Biochemist: How does a binder grip a surface where aromatic and aliphatic side chains lie among flexible, positively charged ones? That is the problem posed by this mostly helical site on a Flavobacterium plasmid stabilization protein.

The target: MAARRIVWTVSAKLQLKAIFEYFNFRNKSKSYSLKLNRLIQTELKIVLQQPNIGKKTNSINVRGLLIENYYIFYEINETHIIILSVWDTRQDPKRLDF

The starting 79-residue minibinder: QEEEEEKVIELTKKELLELADPENKEELEELEDDAEYEVYYHIDDDDEEPELQIDVDGDGIVDPSFNLYVPKSKLEKLL

A model of the two together, with the target as the first chain:
């Protein structure tokens, strides 16, 4: 069966690159950003096979997947998994209202 | 701790195209022919498709929208 493809919004890409840049600068090392990216990509391979693995949100067809301290929000349609945004669980003391 | 070292190599667009499956080659077309890219990898004994993480923009930051899974044997041949 033809698998869905992963597509990144510009927003999600930039949010993750900013996170990677922060850790690269703070740690003077790419070790954590490389590890984090590897964890994310591993989970996205699973999402391709089991799109509903992420937690439901207030938006139909949008799910959130927790990886380390970050939620990755993605939308599911017939042909794509669309990576919408990245949320740092440590920034909002109320967490999300989802 | 010592087992989780990422290694780095510089590869050209042509070398990346040699590693990629046909379905991934369209994504590689955006790369510049004359550039070398920093590619980060780790080869586990039990992983036959290691992941390549690539600094596509040359800014020192790997691009999460642009990663590549390649056959271990092809990667080892290139190394």
């Amino acid at each position: 069966m033809a698998a869905r493809r992963i597509v990144w919004t510009v927003s999600a890409k930039l949010q993750l690159k900013a996170i990677f840049e922060y850790f690269n600068f703070r740690n003077k090392s790419k070790s954590y950003s490389l590890k984090l990216n590897r964890l994310i990509q591993t989970e996205l391979k699973i999402v391709l096979q089991q799109p509903n693995i992420g937690k439901k949100t207030n938006s139909i067809n949008v799910r959130g997947l927790l990886i380390e301290n970050y939620y990755i929000f993605y939308e599911i349609n017939e042909t794509h998994i669309i990576i919408l945004s990245v949320w740092d669980t440590r920034q909002d003391p109320k967490r999300l209202d989802f | 701790q010592e087992e989780e070292e990422e290694k780095v190599i510089e590869l050209t667009k042509k070398e990346l195209l040699e590693l990629a499956d046909p379905e991934n080659k369209e994504e590689l077309e955006e790369l510049e022919d004359d550039a070398e890219y920093e590619v980060y990898y780790h080869i586990d004994d039990d992983d036959e498709e290691p992941e390549l993480q690539i600094d596509v923009d040359g800014d020192g930051i790997v691009d999460p929208s642009f990663n590549l899974y390649v056959p271990k044997s092809k990667l080892e041949k290139l190394l």

Structural biologist: It has to cover the greasy surface while accommodating those charges. Every structure and effect on binding here is a computer prediction, and none is measured.

Biochemist: The first round changes the binder's loops with H42R+D59E+I61W+D63N. What happens?

Structural biologist: Originally, binder His42 grazes target Arg38, Asp59 pairs with Lys17, Ile61 covers Lys17, Phe20 and Glu21, and Asp63 meets Lys13. The variant ranks far lower, with no reliable placement. Tryptophan may be too bulky, though no substitution is isolated.

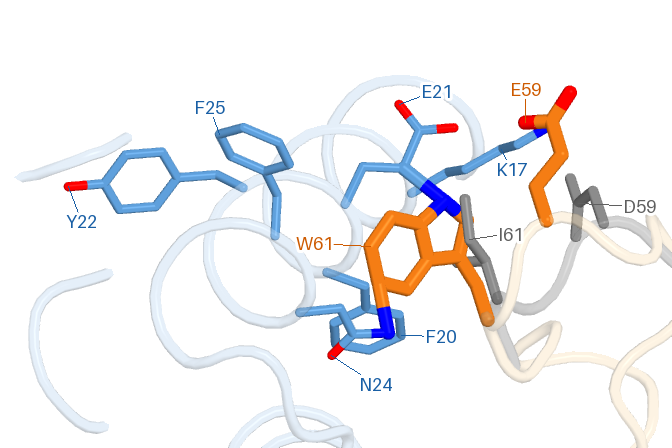
I61W and D59E near target Lys17, Phe20 and Glu21, with old side chains gray, new ones orange and target residues blue. The close-ups each come from a single predicted structure, whose polar contacts are dashed; some don't hold up in repeat predictions, and the text doesn't count them.

Biochemist: And Y40R+H42Y+E51Q+N67Y?

Structural biologist: The binder's strand residue Tyr40 hydrogen-bonds to target Lys30 and lies against Leu34, while the others border target Arg38 or Gln41. This is predicted to bind far worse, and its position is uncertain. Arginine beside target Lys30 plausibly brings repulsion.

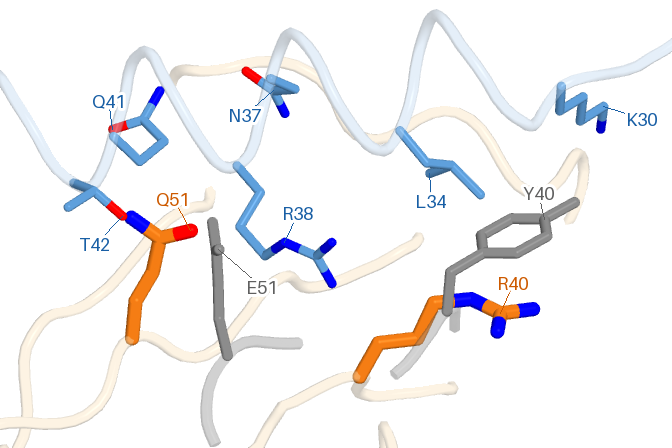
E51Q and Y40R with target Lys30, Leu34, Arg38 and Gln41.

Biochemist: What about E26H+E36V+H42K+N67S?

Structural biologist: Binder Glu26, in a helix, skims target Arg5, His42 skims Arg38, and Asn67 meets Gln41. Binder Glu36 has no steady partner. The combination ranks higher and becomes the current lead. His26 hydrogen-bonds to target Arg5, Ser67 keeps Gln41, and Lys42 leans on Arg38 despite their like charges. Binder Tyr40 adds a backbone hydrogen bond to that arginine. These additions may share the credit.

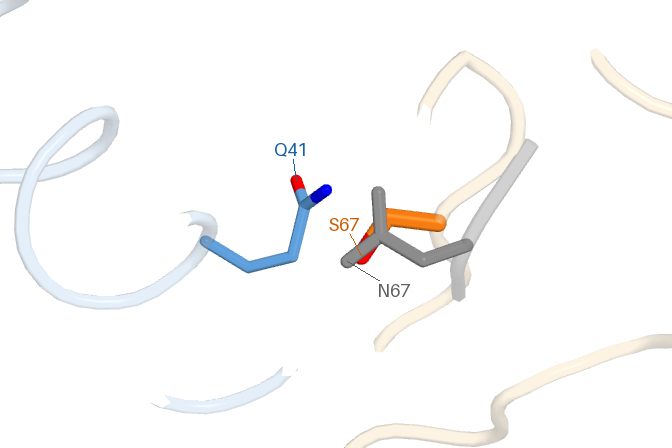
N67S beside target Gln41.

Biochemist: From that lead, what does Y40Q+K42R+D63P+S65T do?

Structural biologist: Binder Tyr40 and Lys42 cover target Lys30, Leu34 and Arg38, Asp63 pairs with Lys13, and Ser65 touches Trp8. Predicted binding weakens sharply. The binder shifts, its Gln40 and Arg42 disengage, and Pro63 meets target Trp8 and Leu16. Losing the aromatic ring and salt bridge may unseat it.

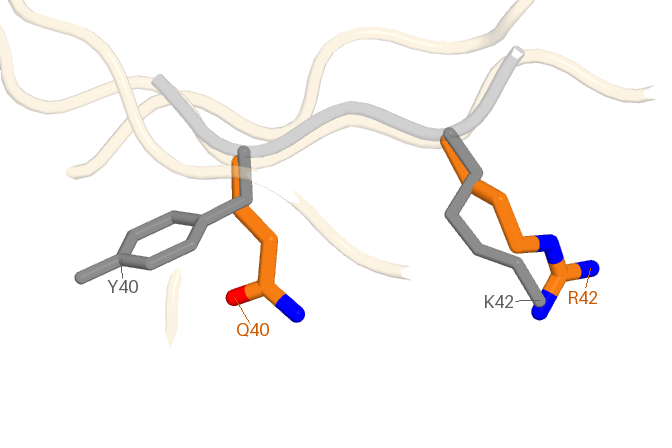
Y40Q and K42R on the binder.

Biochemist: How about Y41S+Q53L+S65K+S67T?

Structural biologist: Binder Gln53 hydrogen-bonds to target Asn37 and the Leu34 backbone, Tyr41 brushes Arg38, and the serines meet Trp8 and Gln41. The result ranks much lower. Leu53 keeps contact without those hydrogen bonds, Lys65 hardly reaches target Trp8, and binder Pro64 leaves target Phe20. A lysine near target Lys13 may disturb the loop.

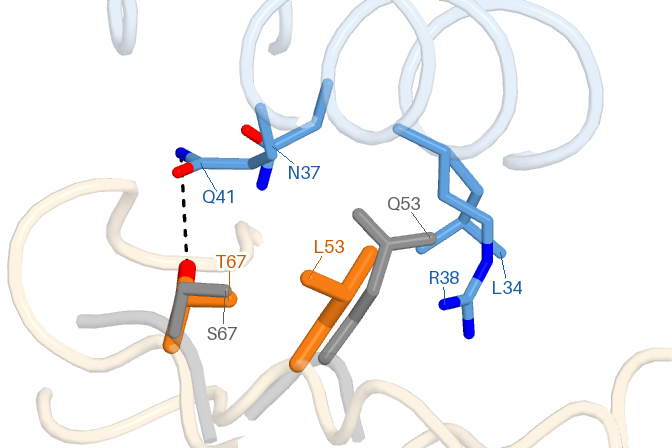
Q53L and S67T with target Leu34, Asn37, Arg38 and Gln41.

Biochemist: What comes of E6S+E51H+I61M+S65L?

Structural biologist: Both glutamates form salt bridges with target Arg38, while binder Ile61 and Ser65 meet target Phe20 and Trp8. These substitutions are expected to hurt badly. Both bridges vanish, although Met61 and Leu65 keep their partners. Removing both acids could be costly, as could a poorer loop fit.

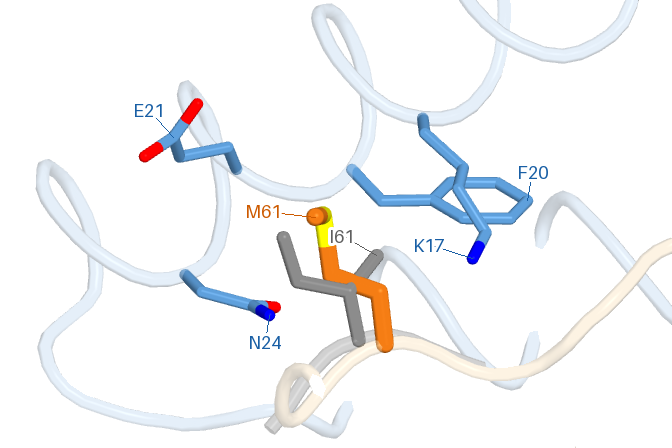
I61M beside target Lys17, Phe20 and Glu21.

Biochemist: And E51N+D57E+S65A+Y69W?

Structural biologist: Binder Glu51 and Asp57 pair with target Arg38 and Lys17, Ser65 touches Trp8, and Tyr69 rests against Lys45. It ranks about level, so the current lead stays. Glu57 switches to target Lys13, Ala65 keeps Trp8, and Trp69 spreads over Gln41, Thr42 and Lys45. That coverage may offset the salt bridge Asn51 cannot make.

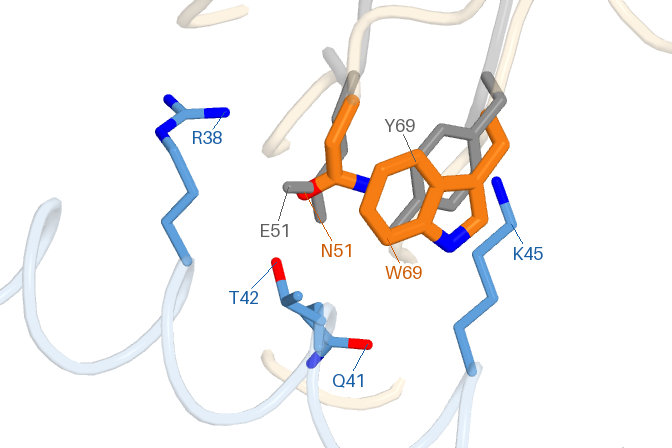
Y69W and E51N with target Arg38, Gln41, Thr42 and Lys45.

Biochemist: Where does E6K+Q53F+G60N+S67V land?

Structural biologist: Binder Glu6 pairs with target Arg38, Gln53 bonds to Leu34 and Asn37, Gly60's backbone bonds to Asn24 and Lys30, and Ser67 meets Gln41. Predicted binding is essentially unchanged, and nothing carries forward. Phe53 lies across target Asn37, Arg38 and Gln41, and Asn60 bonds to Lys30. Aromatic packing may compensate for lost polar contacts and for Lys6 facing a like charge.

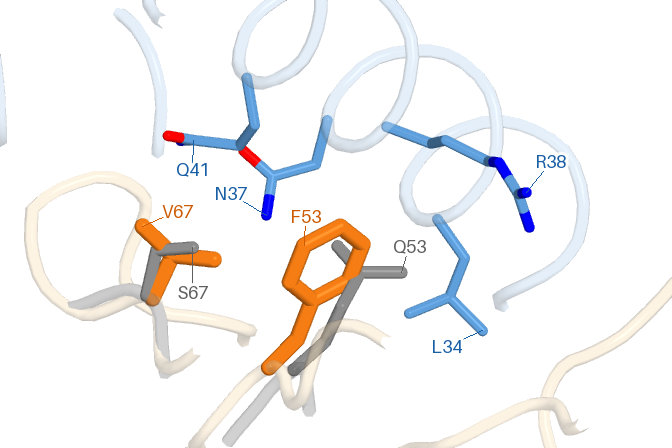
Q53F and S67V near target Asn37, Arg38 and Gln41.

Biochemist: What about Y41W+E51D+D57A+S65L?

Structural biologist: Binder Tyr41 and Glu51 adjoin target Arg38, Asp57 pairs with Lys17, and Ser65 meets Trp8. This ranks far lower, without a trustworthy arrangement. Weaker charge pairing or crowding by leucine could contribute.

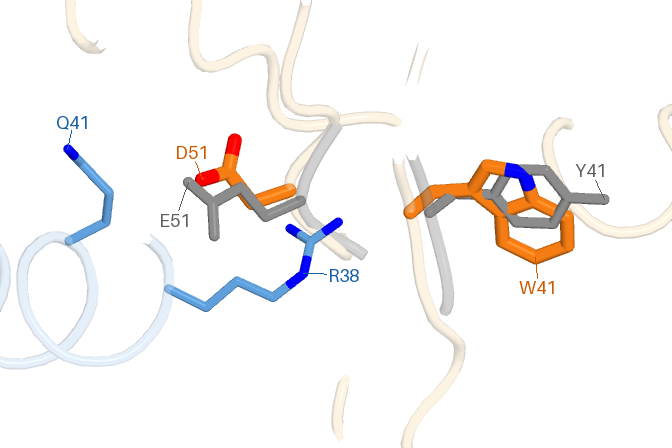
E51D and Y41W with target Arg38 and Gln41.

Biochemist: How does E38I+Y40F+Q53N+P64E fare?

Structural biologist: Binder Glu38 and Tyr40 engage target Lys30, Gln53 bonds to Leu34 and Asn37, and Pro64 nestles against Trp8, Leu16, Lys17 and Phe20. It is predicted to bind much worse, and no clear pose emerges. Glutamate probably suits the proline's largely nonpolar surroundings poorly.

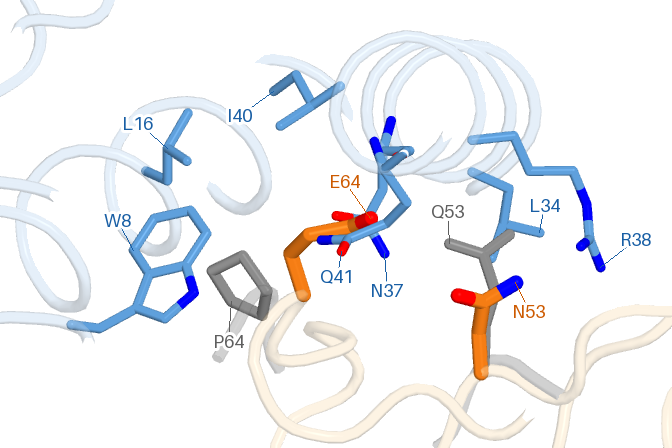
P64E and Q53N with target Trp8, Leu16, Leu34 and Asn37.

Biochemist: And D57W+D63E+P64N+S65L?

Structural biologist: The aspartates pair with target Lys17 and Lys13, while binder Pro64 and Ser65 share target Trp8. The ranking drops steeply, and the interface is unresolved. Asparagine may lack the rigidity and nonpolar surface that proline supplies.

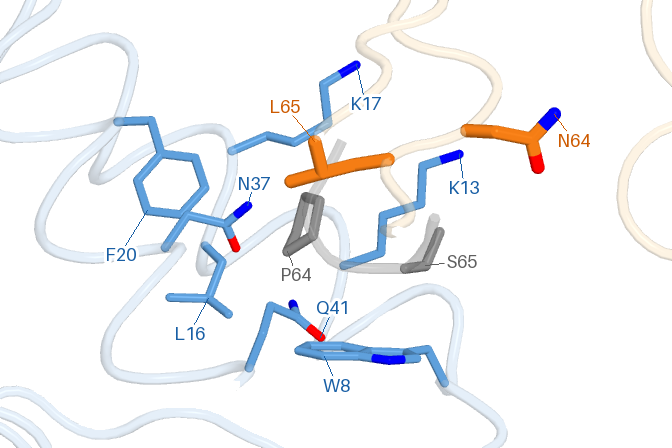
P64N and S65L near target Trp8, Lys13, Leu16 and Phe20.

Biochemist: What follows from H26L+E38R+G60R+Y69L?

Structural biologist: Binder His26 bonds to target Arg5, Glu38 and Gly60 engage Lys30, and Tyr69 meets Lys45. The set is predicted to weaken binding greatly, leaving the geometry in doubt. Arginines converging on target Lys30 would plausibly be repelled.

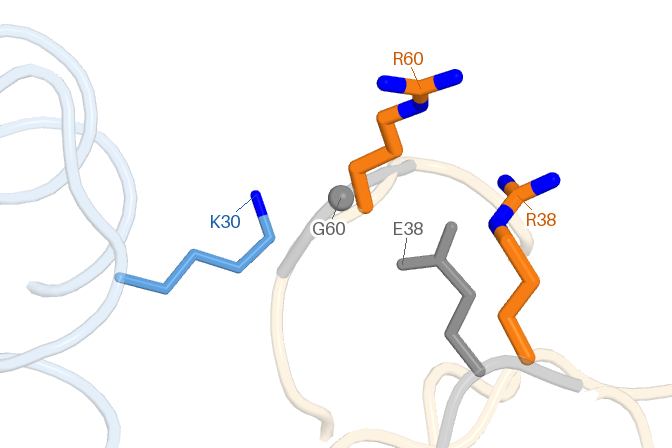
G60R and E38R with target Lys30.

Biochemist: What about E38D+Y41D+D57I+S67K?

Structural biologist: Binder Glu38 and Asp57 pair with target Lys30 and Lys17, Tyr41 grazes Arg38, and Ser67 touches Gln41. It ranks far below the current lead. With no dependable complex, disrupted charge pairing is only a guess.

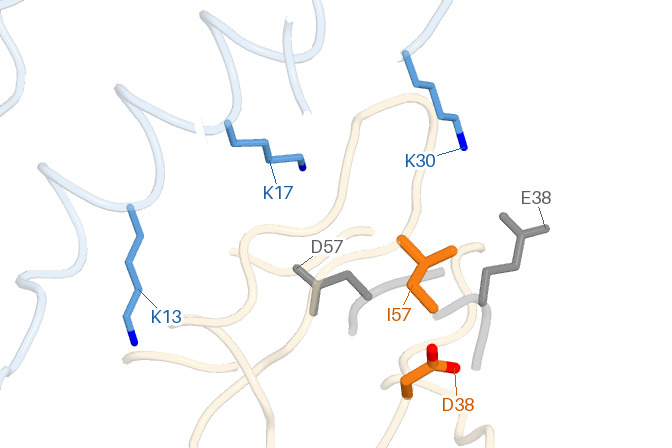
D57I and E38D with target Lys13, Lys17 and Lys30.

Biochemist: And E51L+D57E+S65A+Y69F?

Structural biologist: Binder Glu51 and Asp57 bridge to target Arg38 and Lys17, while Ser65 and Tyr69 touch Trp8 and Lys45. This is predicted to bind better and becomes the current lead. Leu51 lies along target Arg38 and Gln41, Phe69 covers Gln41 and Lys45, Ala65 keeps Trp8, and Glu57 only brushes Lys17. Binder Glu49 gains a salt bridge to target Lys45. Nonpolar groups may suit the carbon stems of these long polar side chains. D57E and S65A also appear in a level round, which points toward leucine and phenylalanine outdoing asparagine and tryptophan here.

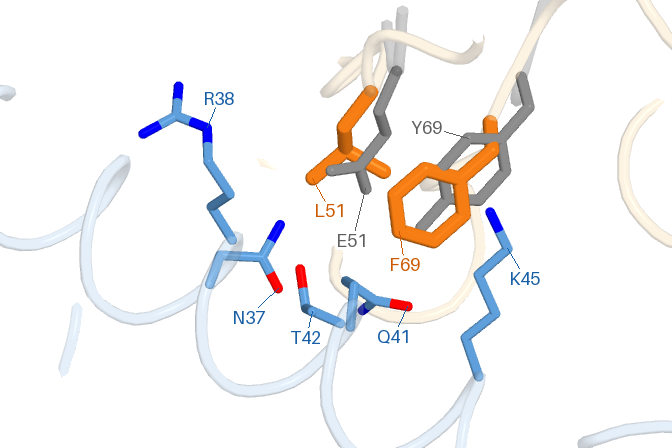
E51L and Y69F with target Arg38, Gln41 and Lys45.

Biochemist: Building on that, what does E49L+Q53R+D63N+P64A do?

Structural biologist: Binder Glu49 and Asp63 pair with target Lys45 and Lys13, Gln53 bonds to Leu34 and Asn37, and Pro64 occupies the Trp8 patch. It is expected to hurt severely, and the binder finds no convincing position. Removing acids while adding arginine probably clashes with this positive surface.

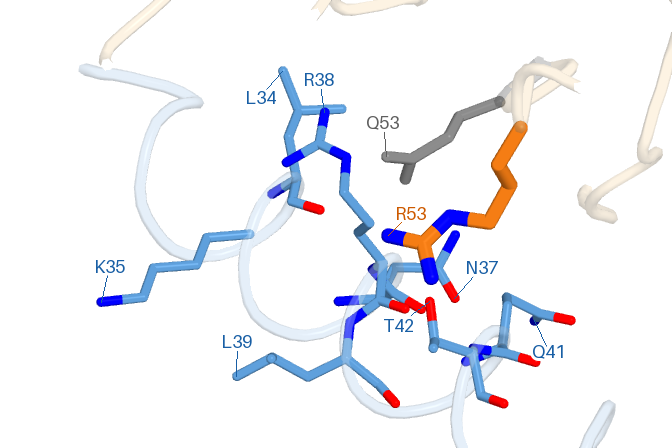
Q53R near target Leu34, Asn37 and Arg38.

Biochemist: How about H26E+Q53E+P64F+S67P?

Structural biologist: Binder His26 touches target Arg5, Gln53 and Ser67 hydrogen-bond to Asn37, and Pro64 contacts Trp8, Lys13, Leu16 and Phe20. The variant ranks much lower and cannot be placed reliably. Phenylalanine may overfill the proline's space, and Pro67 could distort the binder's loop.

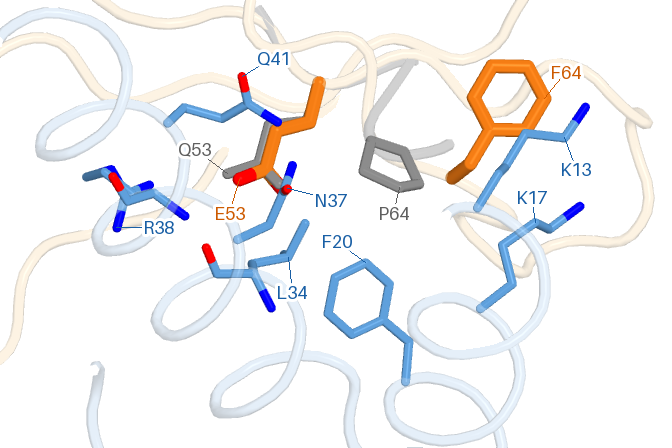
P64F and Q53E with target Lys13, Phe20, Leu34 and Asn37.

Biochemist: What happens with K42R+I61M+D63K+A65Y?

Structural biologist: Binder Lys42 skims target Arg38, Ile61 covers Phe20, Asp63 pairs with Lys13, and Ala65 touches Trp8. Predicted binding is far worse, with uncertain contacts. Charge reversal opposite target Lys13 is one suspect, and tyrosine's bulk another.

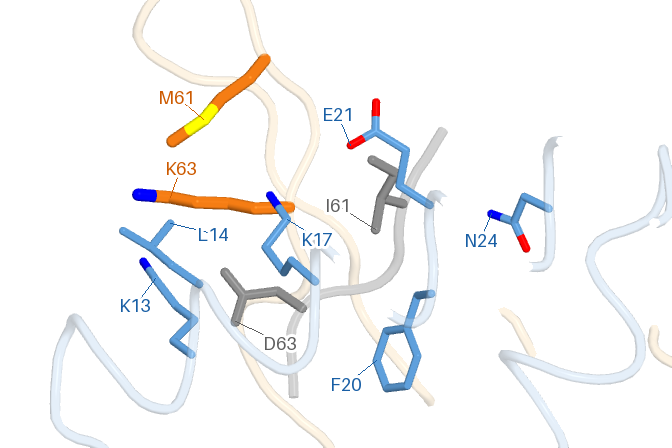
I61M and D63K near target Lys13, Lys17 and Phe20.

Biochemist: And Q53E+G60Q+I61R+F69T?

Structural biologist: Binder Gln53 bonds to target Leu34 and Asn37, and Gly60 to Asn24 and Lys30, while Ile61 covers Phe20 and Phe69 covers Gln41 and Lys45. This ranks far lower, with no settled binding mode. Giving up nonpolar coverage may be responsible.

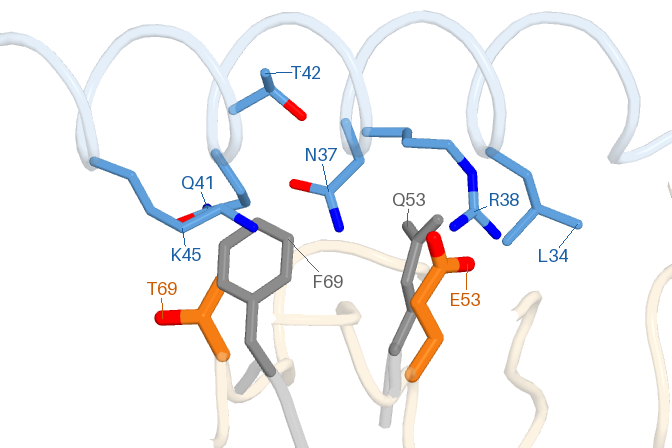
Q53E and F69T with target Leu34, Asn37, Gln41 and Lys45.

Biochemist: What about E27A+L51I+V62A+F69Y?

Structural biologist: Binder Glu27 grazes target Arg5 and Ile6, Val62 spans Phe20 and Leu34, and Leu51 and Phe69 share Gln41. The combination is predicted to weaken binding, so the current lead stays. Ile51 keeps its partners and Tyr69 adds hydrogen bonds to the target backbone, but Ala62 scarcely reaches the surface. Losing valine's packing seems the likeliest cost.

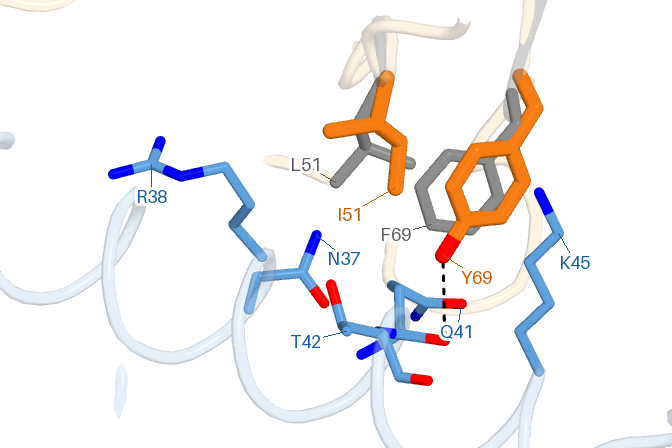
F69Y and L51I with target Arg38, Gln41, Thr42 and Lys45.

Biochemist: Which design ranks highest overall?

Structural biologist: The one combining E26H+E36V+H42K+N67S with E51L+D57E+S65A+Y69F. It is predicted to bind better than the start, with a confidently modelled interface.

Its sequence: QEEEEEKVIELTKKELLELADPENKHELEELEDDAVYEVYYKIDDDDEEPLLQIDVEGDGIVDPAFSLFVPKSKLEKLL

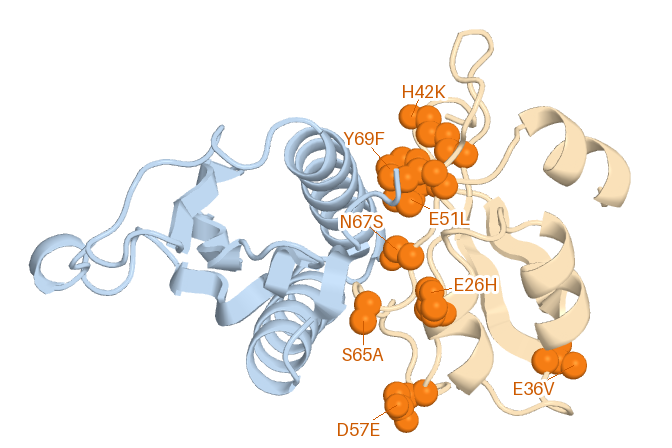
The final complex, with the target pale blue, the binder pale orange and side chains that differ from the start as orange spheres.

Biochemist: So what does this target want from a binder?

Structural biologist: The predictions favor a compact nonpolar loop, with binder Ile61, Val62 and Pro64 covering target Trp8, Leu16, Phe20 and Leu34, and a small residue at binder position 65. They favor binder Leu51 and Phe69 along target Arg38, Gln41 and Lys45, and binder Tyr40 against target Lys30 and Leu34. Binder Gln53 supplies hydrogen bonds, though phenylalanine is tolerated in one combination. Around that core, binder Glu6, Glu49, Asp59 and Asp63 pair with target Arg38, Lys45, Lys17 and Lys13, respectively.

Because the substitutions come in groups, each preference is an inference. Still, the predictions argue against replacing binder Tyr40, Ile61, Asp63 or Pro64, shrinking Val62, putting bulk at position 65, or aiming positive charges at target Lys13 and Lys30.